# Redesigning a minibinder for an archaeal thioredoxin

A tryptophan sits immediately before the active-site cysteine pair of thioredoxin, offering a broad aromatic surface to a partner. Here the target was an archaeal thioredoxin, and the partner was a helical minibinder of 89 residues. Nothing was measured experimentally: all structures and binding effects were computational predictions.

Target sequence: MKKMANEPNVDYPDSPVKVTDGTVGDVLAKYPLVILDCWAEWCGPCRMIAPVIEELAKELKGKVVFGKLNVDENMQTSSKYGIMAIPTMLVFKNGELIDQMVGAYPKTTLTNKIQKYL

Starting binder: EEKLYELIKEIPDFMEEISKFLKELEEDGFTDDDLMTFTVYNFIFHLKRNGAKKEIRERLYNIVKENDEEFFKEFRESFDEFKKVLGLQ

Computed backbone of the complex, before any changes:
Amino acid sequence: MKKMANEPNVDYPDSPVKVTDGTVGDVLAKYPLVILDCWAEWCGPCRMIAPVIEELAKELKGKVVFGKLNVDENMQTSSKYGIMAIPTMLVFKNGELIDQMVGAYPKTTLTNKIQKYL
Amino acid sequence: EEKLYELIKEIPDFMEEISKFLKELEEDGFTDDDLMTFTVYNFIFHLKRNGAKKEIRERLYNIVKENDEEFFKEFRESFDEFKKVLGLQ
Repeated sequence: MKKMANEPNVDYPDSPVKVTDGTVGDVLAKYPLVILDCWAEWCGPCRMIAPVIEELAKELKGKVVFGKLNVDENMQTSSKYGIMAIPTMLVFKNGELIDQMVGAYPKTTLTNKIQKYL
Repeated sequence: EEKLYELIKEIPDFMEEISKFLKELEEDGFTDDDLMTFTVYNFIFHLKRNGAKKEIRERLYNIVKENDEEFFKEFRESFDEFKKVLGLQ
């Protein structure tokens, strides 16, 4: 019987998943490690980090699922997790919020920070 | 012409919030320009979360969206004082 954690399989996305108030529960239940990028359309630094998240979603396929949560459109989730700054990456392990990373970090720094959750 | 620094100073809740984030970002090597940019966008976010008048939020957003060089030049010149008020290095 195959171990599912940290193995490539066809169920893992290779790009960020759109997450909403209506879908966040299902996404957090489905995947062991989810990093939720909380952003807004008008937020310049949020747009700068977007291509980094695209790259990491491909590179860490099968290990991390990246989600994107628009805070203007998803106020229930934003309020529930007390998001006070953007961009913020919320780190969920086994459905629980275990950390957050605030700011538009360069790819190398973000990659290093993510290692401790893998 | 309204100075962003003076407006931000009048909002103690935001000053407390932002100082914690800016300290961490500065320790992680973010430049003063990065800190300034983070502050401006998150002031807009703070205003949206706290029900500030739509006209004020939209005016500030349009200034930032247009990348108004004179507006950012003025805030940049005040940013060292702003950092001192926040207790930053």

The binder's third helix lay across target Trp42 and the target loop from Ile83 to Ile86. Its second helix and the following loop reached the target stretch from Val102 to Tyr105. Each mutant was made from, and compared with, the best design so far, called the working design.

## Phenylalanine 21 to aspartate

Relative to the working design, phenylalanine 21 to aspartate greatly weakened the predicted association. From the second helix, Phe21 had rested against target Met84, Ala85 and Val102. The mutant had no reliable bound pose, plausibly because a short, charged side chain covered this nonpolar patch poorly.

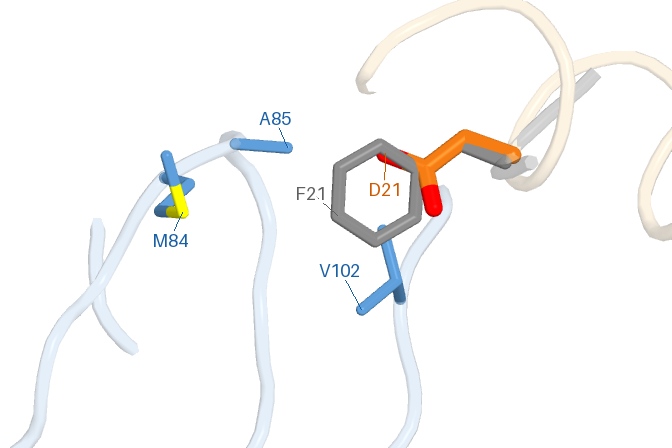
Phenylalanine 21 to aspartate, overlaid on the earlier pose, with the old side chain gray, the new one orange, and target Met84, Ala85 and Val102 blue. The close-ups each come from a single predicted structure, whose polar contacts are dashed; the text goes by what most predictions agree on, which may be fewer bonds.

## Leucine 25 to isoleucine, phenylalanine 30 to leucine

With leucine 25 to isoleucine and phenylalanine 30 to leucine, the binder was predicted to bind more loosely. Either residue at position 25 only grazed target Val102, Gly103 and Tyr105. The loop residue Phe30 had packed against target Ala104 and Tyr105, whereas Leu30 made no lasting contact. That loss seemed the likelier cause, though neither substitution was tested alone.

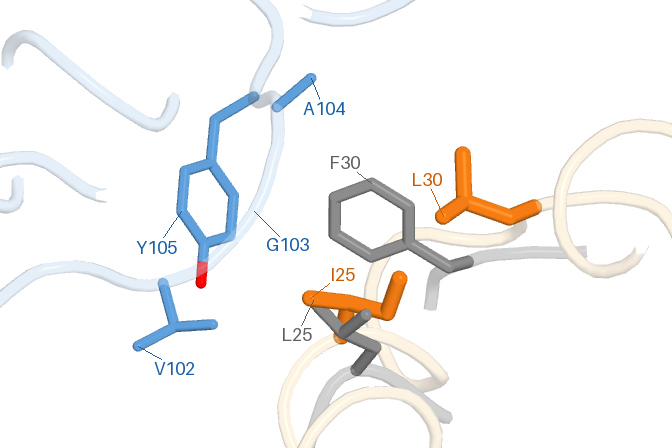
Leucine 25 to isoleucine and phenylalanine 30 to leucine, beside target Val102 through Tyr105.

## Isoleucine 44 to phenylalanine, lysine 48 to proline

The mutant combining isoleucine 44 to phenylalanine with lysine 48 to proline was computed to be strongly affinity-reducing. Both original residues had touched target Trp42, and Lys48 had formed a salt bridge with target Asp72. No convincing complex emerged. Proline removed the charge and may have distorted the third helix, while phenylalanine may have crowded the tryptophan.

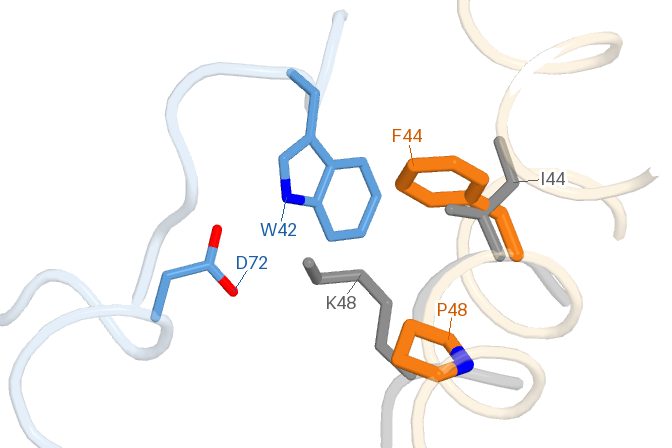
Isoleucine 44 to phenylalanine and lysine 48 to proline, overlaid on the earlier pose near target Trp42 and Asp72.

## Glutamate 17 to isoleucine, asparagine 42 to lysine

The modelled interaction suffered badly with glutamate 17 to isoleucine and asparagine 42 to lysine. Binder Glu17 had leaned on target Met84, while binder Asn42 had touched target Ala85 and hydrogen-bonded to the backbone of Ile86. The mutant's placement was uncertain, perhaps because a long, charged lysine could not reproduce the small amide's bond.

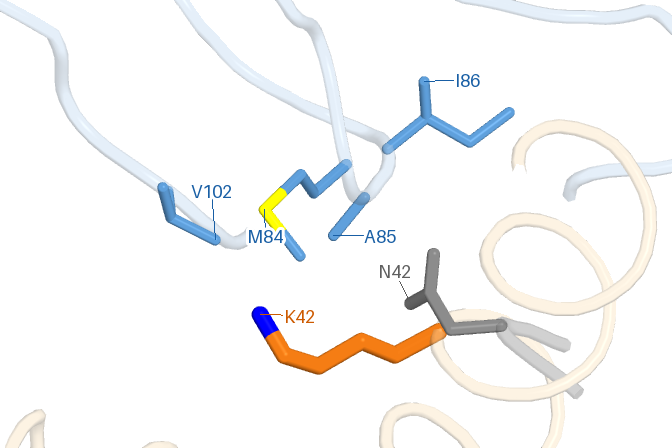
Asparagine 42 to lysine, with target Met84, Ala85, Ile86 and Val102.

## Phenylalanine 38 to leucine, phenylalanine 45 to leucine

The predicted consequence of changing phenylalanines 38 and 45 to leucine was much weaker binding. On the third helix, Phe38 had covered target Ala85 and Val102, and Phe45 had nestled among target Trp42, Val71 and Ile83 through Ile86. The leucines supported no dependable pose, suggesting that nonpolar character alone was insufficient at one or both sites.

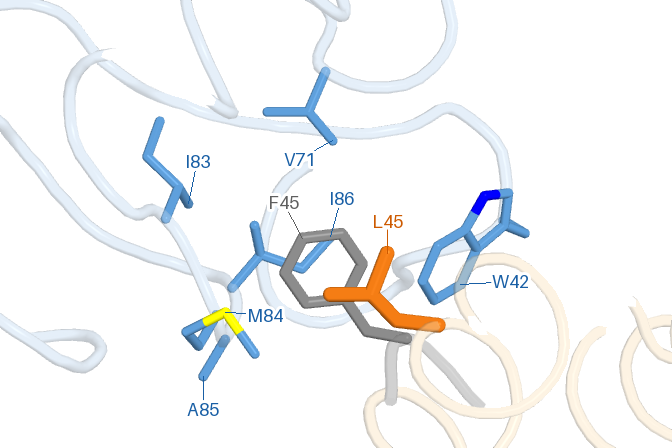
Phenylalanine 45 to leucine, among target Trp42, Val71 and Ile83 through Ile86.

## Tyrosine 61 to phenylalanine

Compared with the working design, tyrosine 61 to phenylalanine left the predicted association essentially unaltered. Neither ring at this fourth-helix position touched the target consistently, so the hydroxyl apparently contributed little. The substitution was not kept.

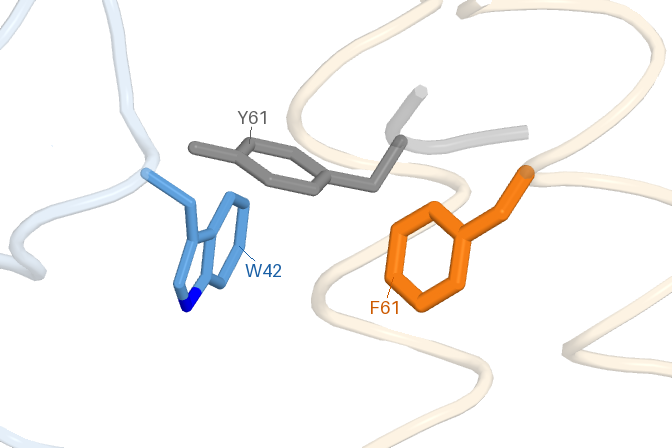
Tyrosine 61 to phenylalanine, shown with target Trp42.

## Lysine 48 to tryptophan

With lysine 48 to tryptophan, the binder was expected to hold the target more loosely. The new ring packed against target Asp72 and hydrogen-bonded to it, but lysine's salt bridge and its contact with target Trp42 were gone. A flexible chain with a positive tip seemed better suited to serving both neighbors.

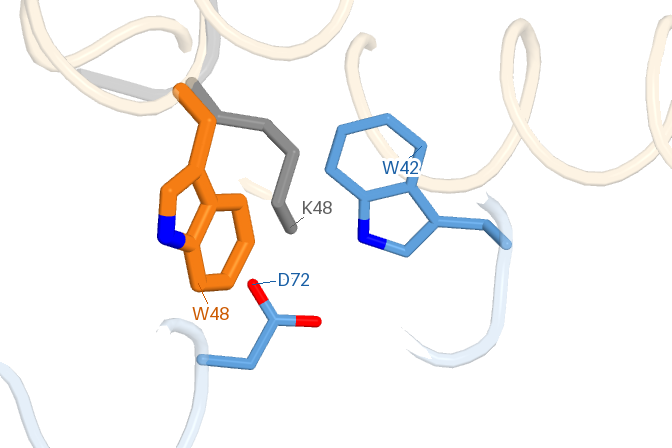
Lysine 48 to tryptophan, beside target Trp42 and Asp72.

## Phenylalanine 30 to isoleucine, tyrosine 61 to leucine

The mutant pairing phenylalanine 30 to isoleucine with tyrosine 61 to leucine was predicted to be roughly affinity-neutral. Ile30 still touched target Tyr105 but lost Ala104. Meanwhile, binder Leu61 reached target Trp42, and binder Phe38 picked up target Gly103. Losses and gains may have cancelled, and neither substitution was carried forward from this mutant.

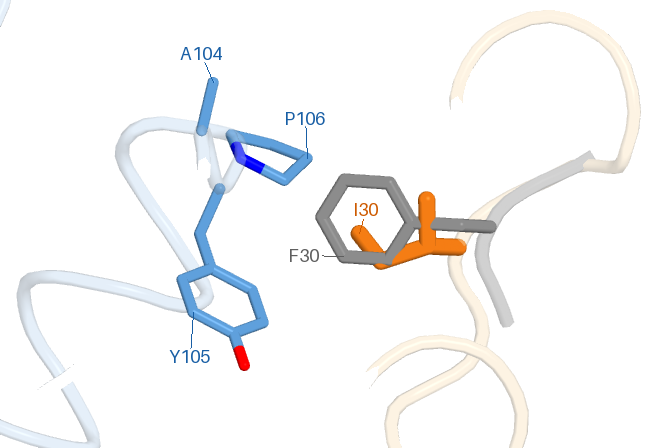
Phenylalanine 30 to isoleucine, near target Ala104, Tyr105 and Pro106.

## Phenylalanine 45 to valine

The computed interaction suffered severely with phenylalanine 45 to valine. Without the ring that had bridged target Trp42, Val71 and the Ile83 to Ile86 loop, the binder could not be placed reliably. This single substitution isolated the importance of Phe45. Valine was probably too short to fill the space, and it is also less comfortable in a helix.

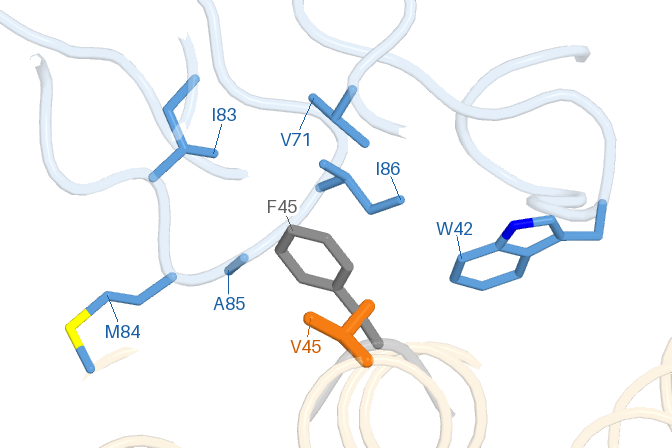
Phenylalanine 45 to valine, overlaid on the earlier pose among target Trp42, Val71 and Ile83 through Ile86.

## Lysine 48 to methionine, arginine 49 to valine

Lysine 48 to methionine with arginine 49 to valine resulted in far weaker predicted binding. Methionine could not replace the salt bridge to target Asp72, and valine's side chain could not supply Arg49's hydrogen bond to the backbone of target Met84. Either loss might explain why the bound arrangement became uncertain.

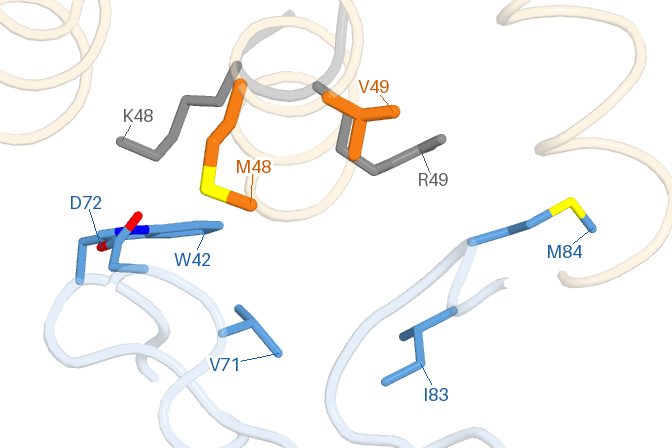
Lysine 48 to methionine and arginine 49 to valine, near target Trp42, Asp72 and Met84.

## Asparagine 42 to phenylalanine, phenylalanine 45 to tyrosine

Relative to the working design, asparagine 42 to phenylalanine with phenylalanine 45 to tyrosine sharply weakened the modelled association. The first replaced a hydrogen-bond partner for target Ile86 with a bulky ring. The second added a hydroxyl where Phe45 had occupied largely nonpolar surroundings. No trustworthy pose remained, and crowding was plausible at either position.

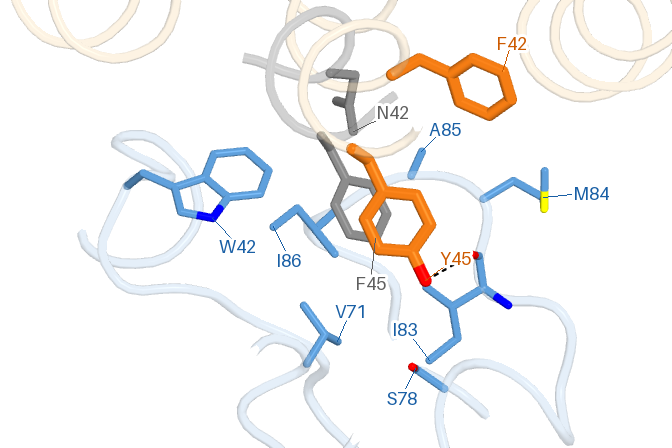
Asparagine 42 to phenylalanine and phenylalanine 45 to tyrosine, with target Trp42, Val71, Ser78 and Ile83 through Ile86.

## Asparagine 42 to methionine, phenylalanine 45 to valine

Carrying asparagine 42 to methionine and phenylalanine 45 to valine, the binder was predicted to bind far more loosely. It lacked both the amide and the ring that had gripped target Ala85 and Ile86, and found no clear pose. Valine alone had already been very costly, so methionine's share could not be judged.

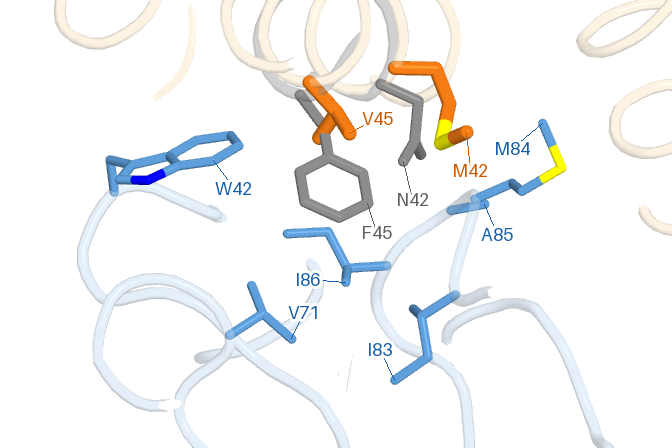
Asparagine 42 to methionine and phenylalanine 45 to valine, overlaid on the earlier pose by target Trp42, Val71 and Ile83 through Ile86.

## Glutamate 24 to lysine, tyrosine 61 to leucine

The mutant with glutamate 24 to lysine and tyrosine 61 to leucine was computed to be affinity-enhancing, and it became the working design. Leu61 again settled against target Trp42, which tyrosine had not steadily reached. On the second helix, Glu24 had made no persistent contact, whereas Lys24 lay near target Lys113. That pairing of like charges did not explain a gain. Extra nonpolar cover for the tryptophan was the more natural explanation, but no mutant isolated either substitution.

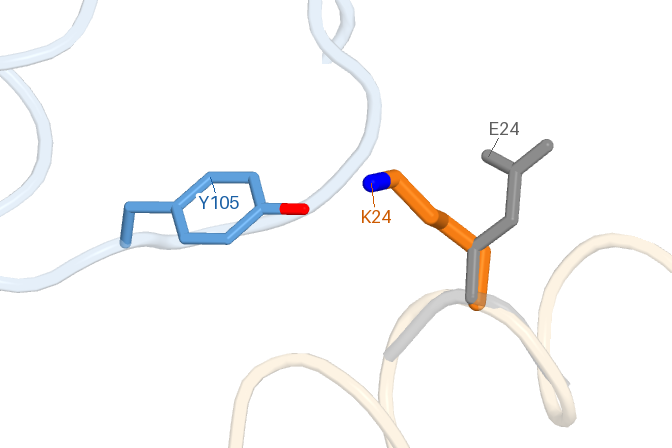
Glutamate 24 to lysine, shown with target Tyr105.

## Isoleucine 44 to leucine

The predicted interaction benefited from isoleucine 44 to leucine, which joined Lys24 and Leu61 in the working design. Both isomers packed against target Trp42, so no new contact partner accounted for the difference. Leucine branches farther from the backbone, which may have improved its fit against the ring or steadied the third helix.

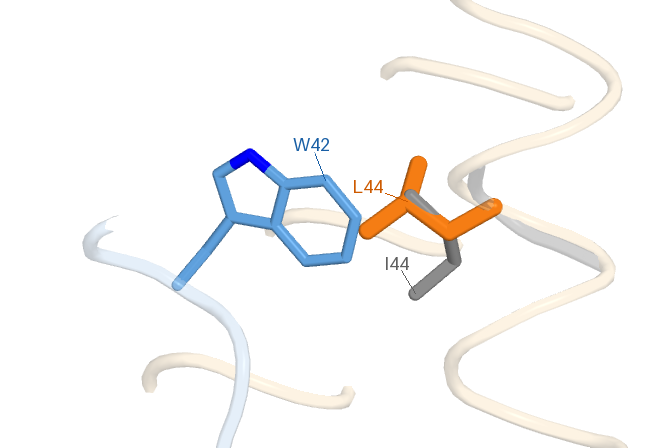
Isoleucine 44 to leucine, beside target Trp42.

## Phenylalanine 21 to aspartate

On the updated working design, the expected consequence of phenylalanine 21 to aspartate was weaker binding. Asp21 lost target Met84 and only brushed Ala85 and Val102. The penalty was smaller than before and a bound pose survived, perhaps because the retained substitutions supported the interface elsewhere.

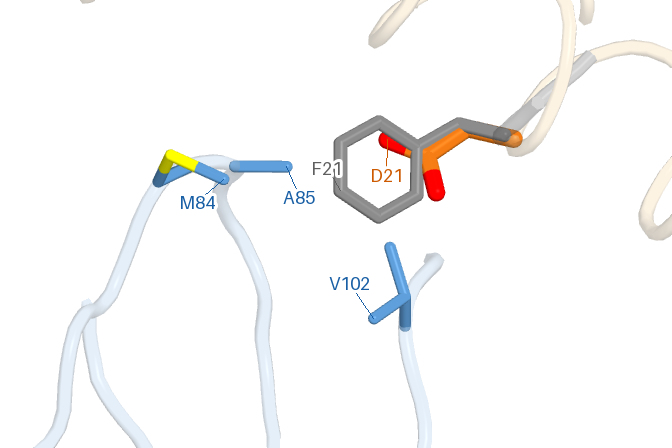
Phenylalanine 21 to aspartate, facing target Met84, Ala85 and Val102.

## Phenylalanine 21 to aspartate, phenylalanine 82 to leucine

Against the working design, phenylalanine 21 to aspartate with phenylalanine 82 to leucine greatly weakened the computed association. Asp21 kept only target Val102. Binder Lys48 lost its salt bridge to target Asp72, and binder Arg49 moved its hydrogen bond from the target backbone at Met84 to Ile83. Position 82, on the fifth helix, had no regular target contact before or after, so its apparent added cost may have come through the binder's own packing.

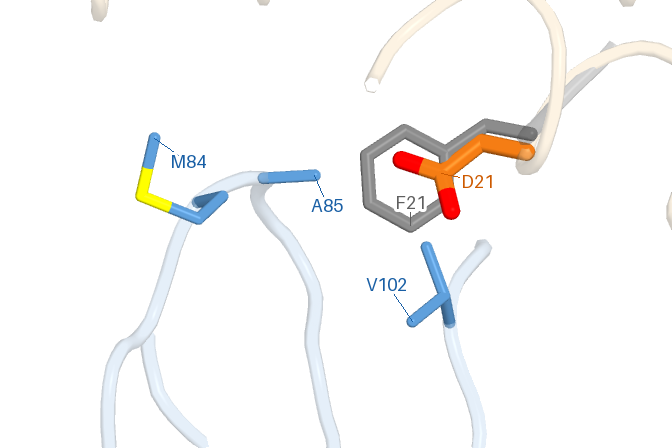
Phenylalanine 21 to aspartate in the double mutant, with target Met84, Ala85 and Val102.

## Glutamate 17 to arginine, arginine 57 to phenylalanine

With glutamate 17 to arginine and arginine 57 to phenylalanine, the binder was modelled as binding much more loosely. Arg17 still touched target Met84, and position 57 on the fourth helix remained without stable target contact. Elsewhere, binder Arg49 left target Met84 for the Ile83 backbone, and binder Phe82 replaced Leu61 against target Trp42. The interface appeared to have shifted, and a new salt bridge from binder Glu81 to target Arg47 did not compensate.

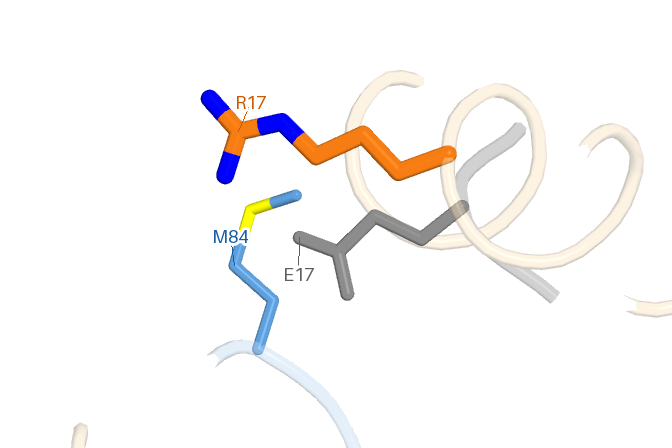
Glutamate 17 to arginine, beside target Met84.

## Asparagine 42 to glutamate, phenylalanine 45 to isoleucine

Asparagine 42 to glutamate with phenylalanine 45 to isoleucine was predicted to be strongly affinity-reducing. No well-defined complex was found. Glutamate introduced a charge where a neutral amide had met the backbone of target Ile86, and isoleucine probably underfilled the space beside target Trp42. Their effects could not be separated.

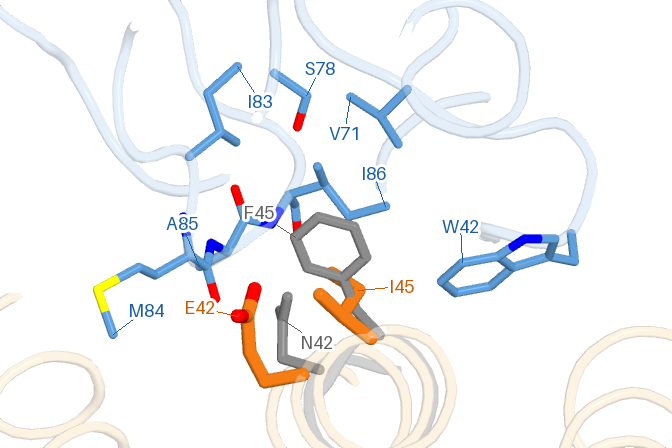
Asparagine 42 to glutamate and phenylalanine 45 to isoleucine, overlaid on the earlier pose near target Trp42, Val71, Ser78 and Ile83 through Ile86.

## Phenylalanine 30 to tyrosine, asparagine 42 to valine

The modelled interaction suffered heavily with phenylalanine 30 to tyrosine and asparagine 42 to valine. The pose became unreliable even with binder Phe45 intact. Tyrosine preserved the ring that had met target Ala104 and Tyr105, whereas valine removed the amide that had bonded to target Ile86. Valine was therefore the stronger suspect, although the added hydroxyl could also have mattered.

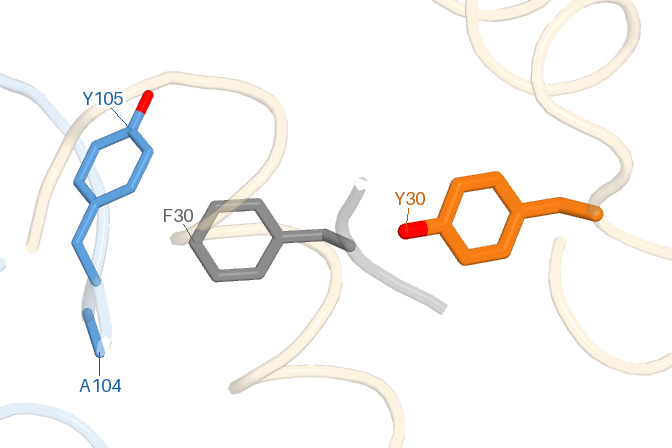
Phenylalanine 30 to tyrosine, overlaid on the earlier pose by target Ala104 and Tyr105.

## The resulting design

The best design carried glutamate 24 to lysine, isoleucine 44 to leucine and tyrosine 61 to leucine. Its predicted binding was far better than that of the starting binder, and its interface was modelled with confidence.

Final binder: EEKLYELIKEIPDFMEEISKFLKKLEEDGFTDDDLMTFTVYNFLFHLKRNGAKKEIRERLLNIVKENDEEFFKEFRESFDEFKKVLGLQ

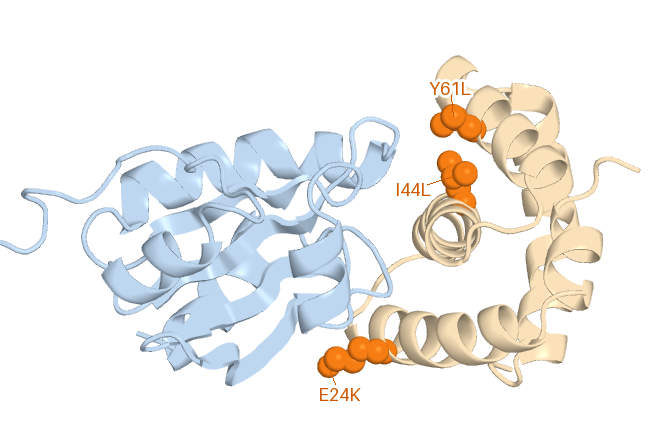
The whole final complex, with the target pale blue, the binder pale orange and the side chains that differ from the start as orange spheres.

## What this thioredoxin wanted from a binder

The predictions favored nonpolar cover around target Trp42, supplied by binder Tyr41, Leu44, Phe45 and Leu61. Single substitutions supported leucine over isoleucine at position 44, phenylalanine at 45, and phenylalanine at 21 against target Met84, Ala85 and Val102. Binder Phe30 and Phe38 extended the aromatic surface, though they were only changed alongside other residues.

The favored polar contacts were binder Lys48 to target Asp72, and binder Asn42 and Arg49 to the target backbone at Ile86 and Met84, respectively. Evidence for those two hydrogen bonds also came only from double mutants.

The predictions argued against a negative charge at position 21, a small aliphatic side chain at 45 and tryptophan at 48. More tentatively, they discouraged proline in the third helix and replacing the small, neutral amide at position 42.